Side-chain replacements in a minibinder against the selenoprotein P N-terminal domain

The starting design was an 80-residue minibinder that set two helices against a selenoprotein P N-terminal domain-containing protein from Amniota. All structures and binding outcomes described here were predicted by computer, and none was measured.

Target sequence: MWRGLGLALALCLLLTGGTESQGQSSYCKQPPAWSIKDQDPMLNSYGSVTVVALLQASSKHYTCHQRYFRLEDLRVKLEKEGYSNISYVVVNHQEISSRLKYAHLKNKVSEHIPVYQQEEDQPDVWTLLNGNKDDFLIYDRCGRLVYHLGLPYSFLTFTYVEDSIKTVYCEDKCGNCSLKTQEDEDFCKNVSLATKEKTAEASQRHH

Starting binder sequence: QEGMTKEELLELLREQLEDYKDALEEYLNLIQMVKNMYADPNAGPEEKIRHIKMIAILRGGVAKIKAKIADTKRQIAENQ

Here is the predicted structure of the unmutated complex.
Amino acid sequence: MWRGLGLALALCLLLTGGTESQGQSSYCKQPPAWSIKDQDPMLNSYGSVTVVALLQASSKHYTCHQRYFRLEDLRVKLEKEGYSNISYVVVNHQEISSRLKYAHLKNKVSEHIPVYQQEEDQPDVWTLLNGNKDDFLIYDRCGRLVYHLGLPYSFLTFTYVEDSIKTVYCEDKCGNCSLKTQEDEDFCKNVSLATKEKTAEASQRHH
Amino acid sequence: QEGMTKEELLELLREQLEDYKDALEEYLNLIQMVKNMYADPNAGPEEKIRHIKMIAILRGGVAKIKAKIADTKRQIAENQ
């Protein structure tokens, strides 16, 4: 009897939870619900591309020292290029030494990018997201995970995070998400035309 | 500079030096990580080209950080 029930439960878990064993294995799915204090950043960001950065304030060596000025620089760069419907969220590590350094992290990141301090006794957001230090998780406008980037790709000196954000902004990697505004649609059409002209100028253009 | 005491400048410079040393260590760790990825026999040709480019960018960063460390040390020595 248990074996029949246990096998059925195991099969259900394998069918629904198998992708979660891959760290960010729930690609094209919304993450498990998470909040810090009374804030739910994923819900607050619904309808925009969401960029979640997992930073550890206690780390003197983390790319955050190079990154937080580069993260704000990236935000400004993308905004100037027309990628303006993006929500950036930083989640500090739950460990006590990082919580004690929250103010330092917050001051170094940007006044334009919220930094969330996990409480000691809440479920660890990094664990729920299967994330590591210096990870970037990039969600589409429907809150579905499209990219989970770790080091070395998440080091902002490289363009992988930027390129991933741009892809999520205009391409429907997880299928249709009807939350693009008309402004977003028009912007992405213009980006598509410019990209095709640059990459295919030596050859025939589509139509 | 102007309006800053010598003691305030030295404290700033020492803090700056530690930040550059930390950045240097981080860059060196990233270079080693990418070298390990390059050495993976399962890495394809396009992946290996990407890894070479990443290492070159990181090495350029190391050279810049080393130069800033040397300059910061010089400024500390000049203000003691």
């Amino acid at each position: 009897m248990w074996r029949g029930l246990g096998l059925a439960l195991a099969l259900c878990l394998l069918l629904t939870g198998g992708t979660e064993s891959q760290g960010q294995s729930s690609y094209c799915k919304q993450p498990p619900a998470w909040s810090i204090k009374d804030q739910d950043p994923m819900l607050n960001s619904y309808g925009s591309v969401t960029v979640v950065a997992l930073l550890q304030a206690s780390s003197k060596h983390y790319t955050c020292h190079q990154r937080y000025f580069r993260l704000e620089d990236l935000r400004v760069k993308l905004e100037k290029e027309g990628y303006s419907n993006i929500s950036y969220v930083v989640v500090n590590h739950q460990e006590i030494s990082s919580r004690l350094k929250y103010a330092h992290l917050k001051n170094k990141v940007s006044e334009h990018i919220p930094v969330y301090q996990q409480e000691e006794d809440q479920p660890d957001v990094w664990t729920l997201l299967n994330g590591n230090k210096d990870d970037f998780l990039i969600y589409d406008r429907c809150g579905r995970l499209v990219y989970h980037l770790g080091l070395p790709y998440s080091f902002l000196t490289f363009t992988y995070v930027e390129d991933s954000i741009k892809t999520v902004y205009c391409e429907d990697k997880c299928g249709n998400c009807s939350l693009k505004t008309q402004e977003d649609e028009d912007f992405c059409k213009n980006v598509s035309l410019a990209t095709k002209e640059k990459t295919a100028e030596a050859s025939q253009r589509h139509h | 500079q102007e309006g800053m005491t010598k003691e305030e400048l030295l404290e700033l410079l020492r803090e700056q030096l530690e930040d550059y040393k930390d950045a240097l260590e981080e860059y060196l760790n990233l270079i080693q990580m990418v070298k390990n990825m390059y050495a993976d026999p399962n890495a394809g040709p396009e992946e290996k080209i990407r890894h070479i480019k990443m290492i070159a960018i990181l090495r350029g960063g190391v050279a810049k950080i080393k130069a800033k460390i040397a300059d910061t040390k010089r400024q500390i020595a000049e203000n003691q």

On the binder's first helix, Asp22, Glu25 and Glu26 gathered around target His61, in a polar loop. Binder Tyr27, Leu30, Met33, Val34 and Met37 covered a more hydrophobic surface formed by target Leu151, Pro152, Tyr153 and Phe155. From the second helix, binder Arg50, Met54, Ile57 and Leu58 extended that cover to target Phe158 and Tyr160. Each subsequent design was made from the best design so far and compared with it.

1. The first design combined E26K and V34L. Binder Glu26 had rested against target His61 and Thr63, near the like charge of Asp134, and binder Val34 against target Pro152. The design ranked far lower, and both replacements were dropped. No reliable pose emerged, so the contacts could not explain the loss. Any benefit from placing a positive charge near target Asp134 was evidently outweighed.

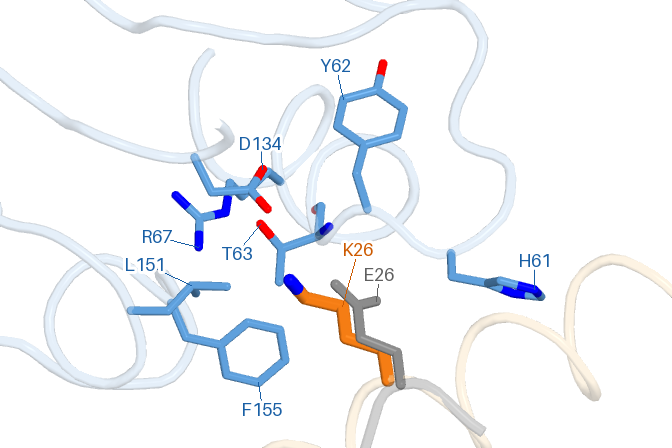
E26K near target His61, Thr63 and Asp134, with the old side chain in gray, the new one in orange and target residues in blue. Dashes in these pictures mark polar contacts in a single prediction; the discussion ignores those that don't recur across predictions.

2. R50S and L58M altered the second helix, where binder Arg50 had touched target Tyr160 and binder Leu58 had met target Phe155 and Phe158. This was a poorer predicted binder. In a shifted pose, the serine only grazed Tyr160, the methionine kept Phe158 alone, and binder Leu30 left target Pro152. Thinner coverage of the aromatic rings probably contributed.

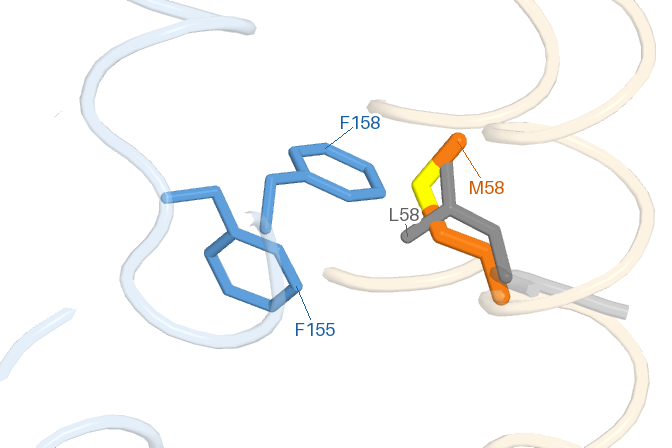
L58M beside target Phe155 and Phe158.

3. A23I changed a first-helix residue with no lasting target contact, while M54V changed one that had reached target Pro152, Tyr153, Phe158 and Tyr160. The modelled interaction became much weaker, and the binder could not be placed with confidence. A short, branched valine may have failed to fill the methionine's space, although the added bulk at position 23 could also have interfered.

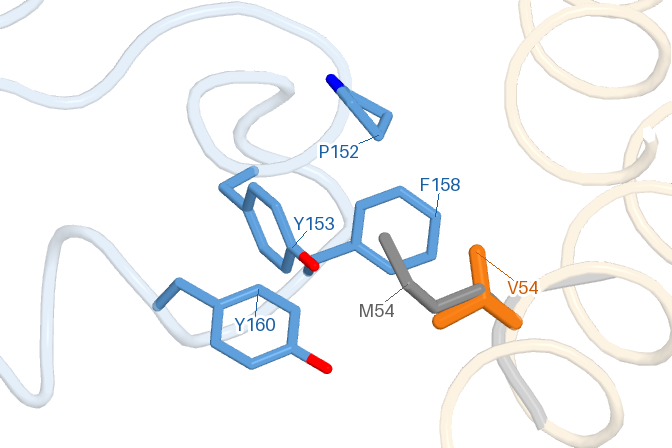
M54V among target Pro152, Tyr153, Phe158 and Tyr160.

4. Y20F and E26D both lay on the first helix. Binder Tyr20 had made no steady contact, whereas Glu26 had lain against target His61 and Thr63, close to Asp134. The design ranked higher and became the best design so far, carrying both replacements forward. Binder Asp26 touched and hydrogen-bonded to target His61, while Phe20 found no regular partner. The shorter acid plausibly suited the histidine and eased repulsion from target Asp134, but its effect was not separated from that of Y20F.

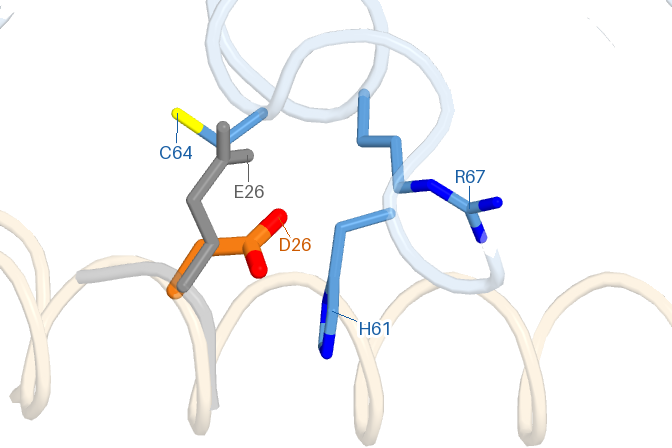
E26D with target His61, Cys64 and Arg67.

5. A23S was paired with Y27R. Binder Ala23 had no consistent contact, but Tyr27 lay against target Phe155 and now also hydrogen-bonded to target Thr157. The result was a far poorer predicted binder, with no dependable pose to inspect. Tyrosine offers both a ring for packing and a hydroxyl for hydrogen bonding, a combination that flexible, charged arginine may have been unable to reproduce.

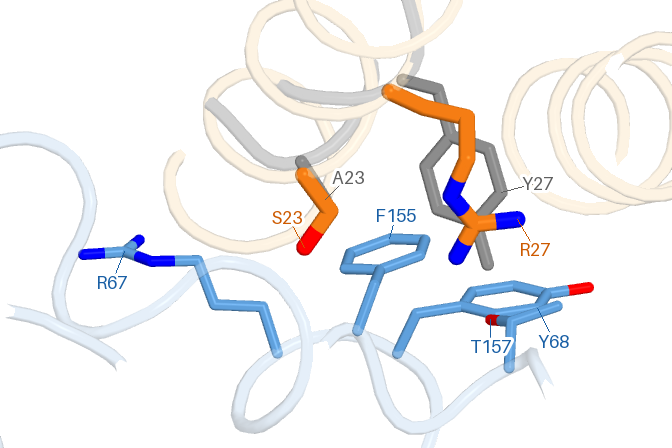
Y27R and A23S with target Arg67, Tyr68, Phe155 and Thr157.

6. E25D and D26E exchanged two neighbouring binder acids, both of which had touched target His61, with Asp26 supplying the hydrogen bond. The modelled interaction weakened. The binder moved, leaving Asp25 just brushing target Lys60. Binder Glu26 formed a hydrogen bond to target Thr63 and a salt bridge with target Arg67, but again approached the negative Asp134. These new bonds apparently did not make up for that repulsion and the departure of both acids from His61.

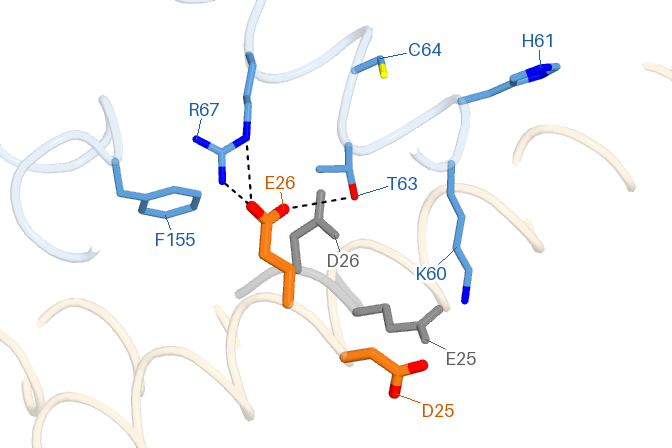
D26E and E25D with target Lys60, His61, Thr63 and Arg67.

7. Q16E on the first helix and K64R on the second replaced residues that had no steady contact with the target. This design was a better predicted binder and became the best design so far, with both replacements retained. Binder Glu16 remained without a partner and Arg64 only skimmed target Tyr68, so their own contacts did not explain the gain. Elsewhere in this model, binder Asp19 formed a salt bridge with target Arg67, binder Phe20 leaned on the same arginine, and binder Asp26 and Leu30 met target Tyr62. An indirect effect on how the helices sat was therefore possible.

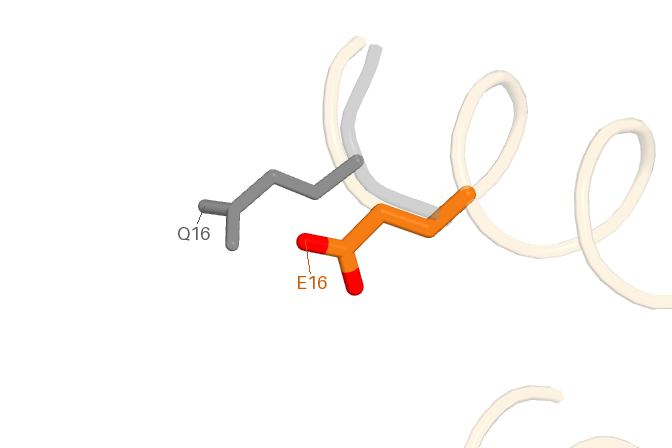
Q16E, with no target residue near enough to be drawn.

8. K21Q accompanied D26M. Binder Lys21 had no regular partner, while Asp26 nestled against target His61 and Tyr62, hydrogen-bonding to the former and to the backbone of the latter. The design ranked lower. Binder Gln21 stayed unengaged, and Met26 lay on target His61, Leu151 and Phe155 in an altered pose. Binder Phe20 lost target Arg67, binder Leu30 lost target Tyr62, and binder Arg50 lost a hydrogen bond to target Tyr153. Hydrophobic packing seemed an inadequate substitute for the aspartate's directional bonds.

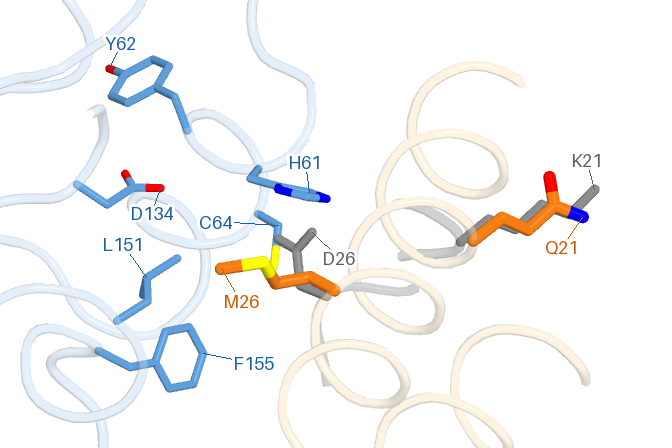
D26M and K21Q with target His61, Tyr62, Leu151 and Phe155.

9. D26L replaced the same hydrogen-bonding aspartate, and R50G removed a side chain that had touched target Leu7, Tyr153 and Tyr160 and bonded to Tyr153. A weaker modelled interaction followed. The leucine met target His61, His65 and Phe155, the glycine scarcely reached Tyr160, and binder Leu30 parted from target Tyr62 as the pose changed. Either loss of hydrogen bonds could have mattered, as could glycine's tendency to loosen a helix.

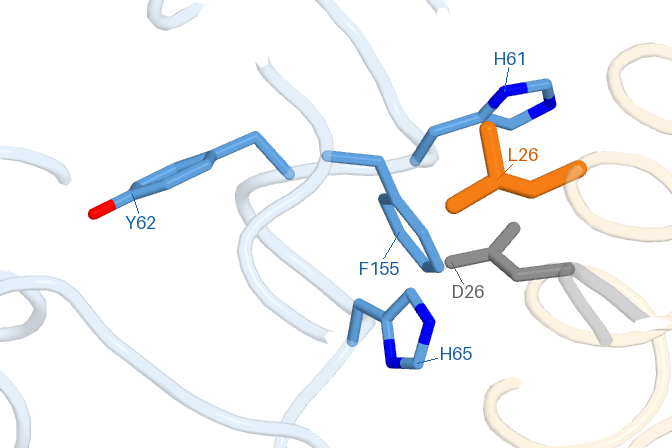
D26L with target His61, Tyr62, His65 and Phe155.

10. L12K, at a first-helix position without steady target contact, was combined with Y27R, at the tyrosine that engaged target Phe155 and Thr157. The design ranked much lower. Binder Lys12 gained no partner. Binder Arg27 still touched Phe155, but lacked the bond to Thr157 and sat near target Arg70. The binder shifted, giving up packing against target Arg67 and Tyr62. Repulsion between Arg27 and Arg70 was a likely contributor.

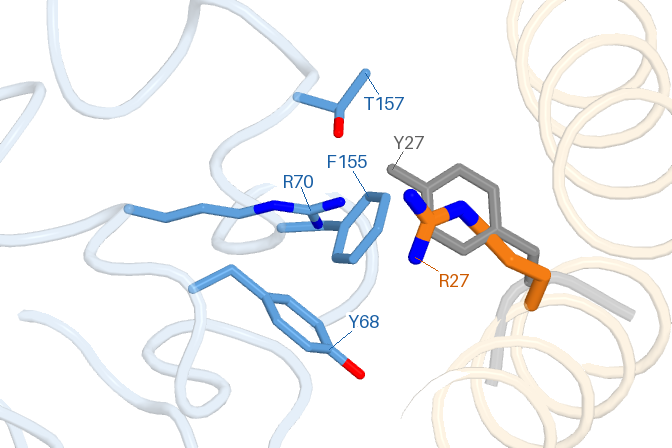
Y27R with target Tyr68, Arg70, Phe155 and Thr157.

11. A23S and D26M were next tried together, changing the binder's uncontacted alanine and the aspartate bonded to target His61 and Tyr62. They gave a poorer predicted binder. The serine reached target Cys64, the methionine again met target His61, Leu151 and Phe155, and binder Glu25 gained a salt bridge with target Lys60. However, the changed pose separated binder Phe20 from target Arg67 and binder Leu30 from target Tyr62. As in design 8, the pattern suggested that aspartate helped to align the first helix with the loop.

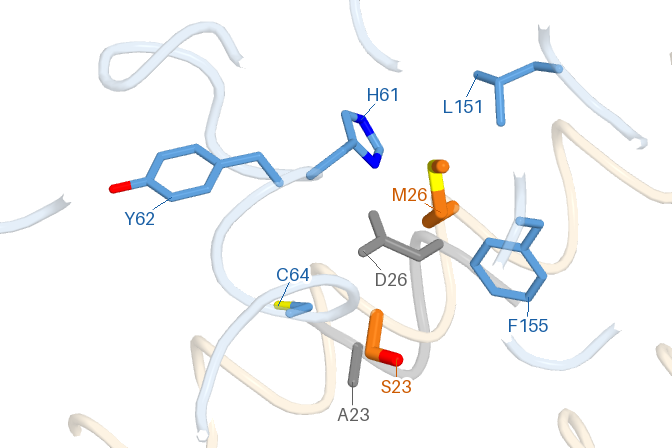
D26M and A23S with target His61, Tyr62, Cys64, Leu151 and Phe155.

12. Y27R was joined by H51Y on the second helix. Binder Tyr27 had engaged target Phe155 and Thr157, whereas His51 had only grazed target Tyr153. The modelled interaction was far weaker. Binder Tyr51 remained just as marginal, and Arg27 again lay on Phe155 near the positive target Arg70. With the pose displaced, binder Asp19 and Phe20 lost their salt bridge and packing with target Arg67, and binder Asp26 its bond to target His61. Three large losses with different accompanying replacements implicated Y27R, although it was never tested alone.

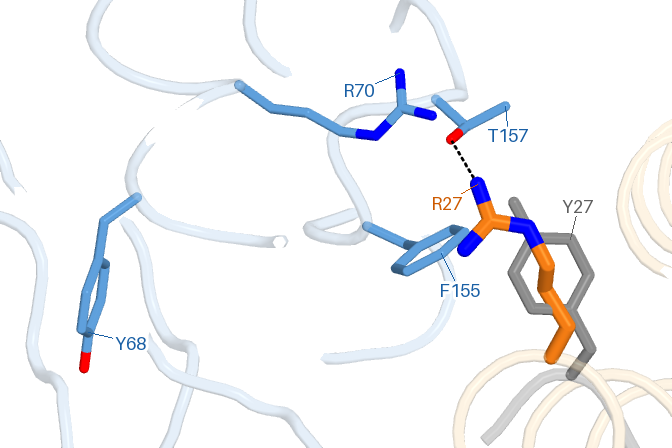
Y27R shown beside target Tyr68, Arg70, Phe155 and Thr157.

13. D22E lengthened a binder acid that had touched target His61, and L58F enlarged the leucine resting on target Phe155 and Phe158. This was a much poorer predicted binder. The glutamate made only glancing contact with target Lys60 and His61, while the phenylalanine kept both rings and added target Pro152. The binder resettled, bringing its Asp19 to target Lys60 and its Ile57 to target Thr157, but losing contacts with target Arg67 and the bond to the Tyr62 backbone. Either larger side chain may have pushed the first helix out of position.

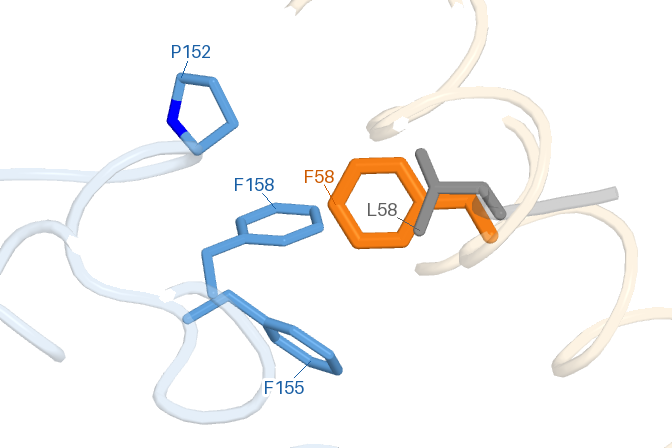
L58F with target Pro152, Phe155 and Phe158.

14. E25M and M54Q changed one residue on each helix. Binder Glu25 had touched target His61, and Met54 had spanned target Pro152, Tyr153, Phe158 and Tyr160. The pair ranked far lower. Binder Met25 had no lasting contact, and Gln54 retained only Phe158. Binder Val34 also reached Phe158 in the new pose, but contacts with target Arg67 and the bond to the Tyr62 backbone disappeared. A polar amide probably suited this hydrophobic site poorly. Together with design 3, this suggested that position 54 needed both reach and nonpolar character, though E25M may have shared responsibility.

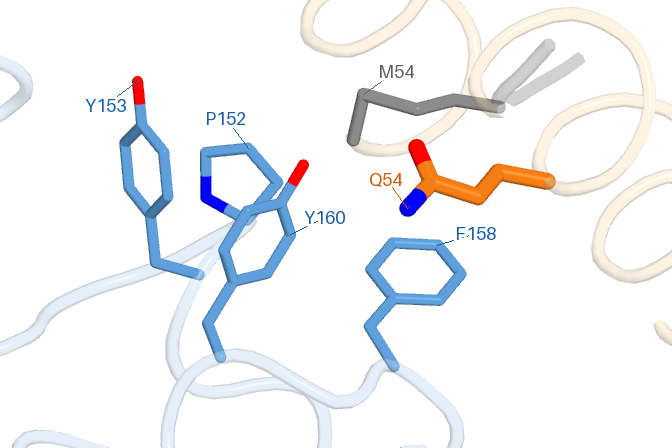
M54Q among target Pro152, Tyr153, Phe158 and Tyr160.

15. F20E replaced the binder ring lying on target Arg67, and D26L the aspartate bonded to target His61 and Tyr62. The modelled interaction grew weaker. The glutamate hardly reached target Arg67 or Tyr68 and formed no salt bridge. The leucine met target His61, Cys64 and Phe155, and binder Ala23 also touched Cys64, but binder Leu30 lost target Tyr62 and binder Arg50 its bond to target Tyr153. Once more, added nonpolar contact appeared not to compensate for the interactions given up.

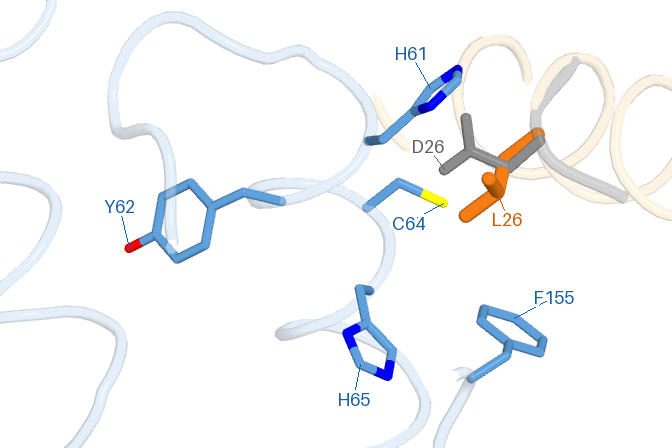
D26L with target His61, Tyr62, Cys64, His65 and Phe155.

The best design overall was design 7, which carried Q16E, Y20F, E26D and K64R. It was a better predicted binder than the starting design, and its interface was modelled with confidence.

Final binder sequence: QEGMTKEELLELLREELEDFKDALEDYLNLIQMVKNMYADPNAGPEEKIRHIKMIAILRGGVARIKAKIADTKRQIAENQ

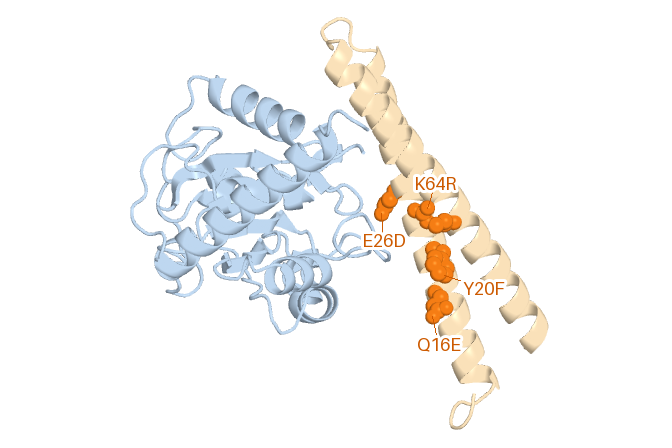
The final complex, with the target in pale blue, the binder in pale orange and the side chains that differ from the start as orange spheres.

Because replacements came in pairs, the preferences at single positions remained inferences. At the target's polar loop, the predictions favored a short hydrogen-bond acceptor, aspartate, at binder position 26, facing target His61 and the Tyr62 backbone. Binder Asp22 and Glu25 also lay against that histidine, while binder Asp19 and Phe20 engaged target Arg67. Across the target's hydrophobic surface, they favored tyrosine at binder position 27, a long nonpolar methionine at 54, leucine at 58 and a far-reaching arginine at 50, supported by nonpolar side chains at 30, 33, 34, 37 and 57. Binder Glu16 and Arg64 were favored together, without a clear structural reason. The predictions argued against longer or hydrophobic side chains at 26, a positive charge at 27, a shorter or polar residue at 54, truncation at 50, and methionine or phenylalanine at 58. Above all, they favored keeping both target surfaces engaged at once, since extra contacts brought no predicted gain when the first helix lost its hold on the polar loop.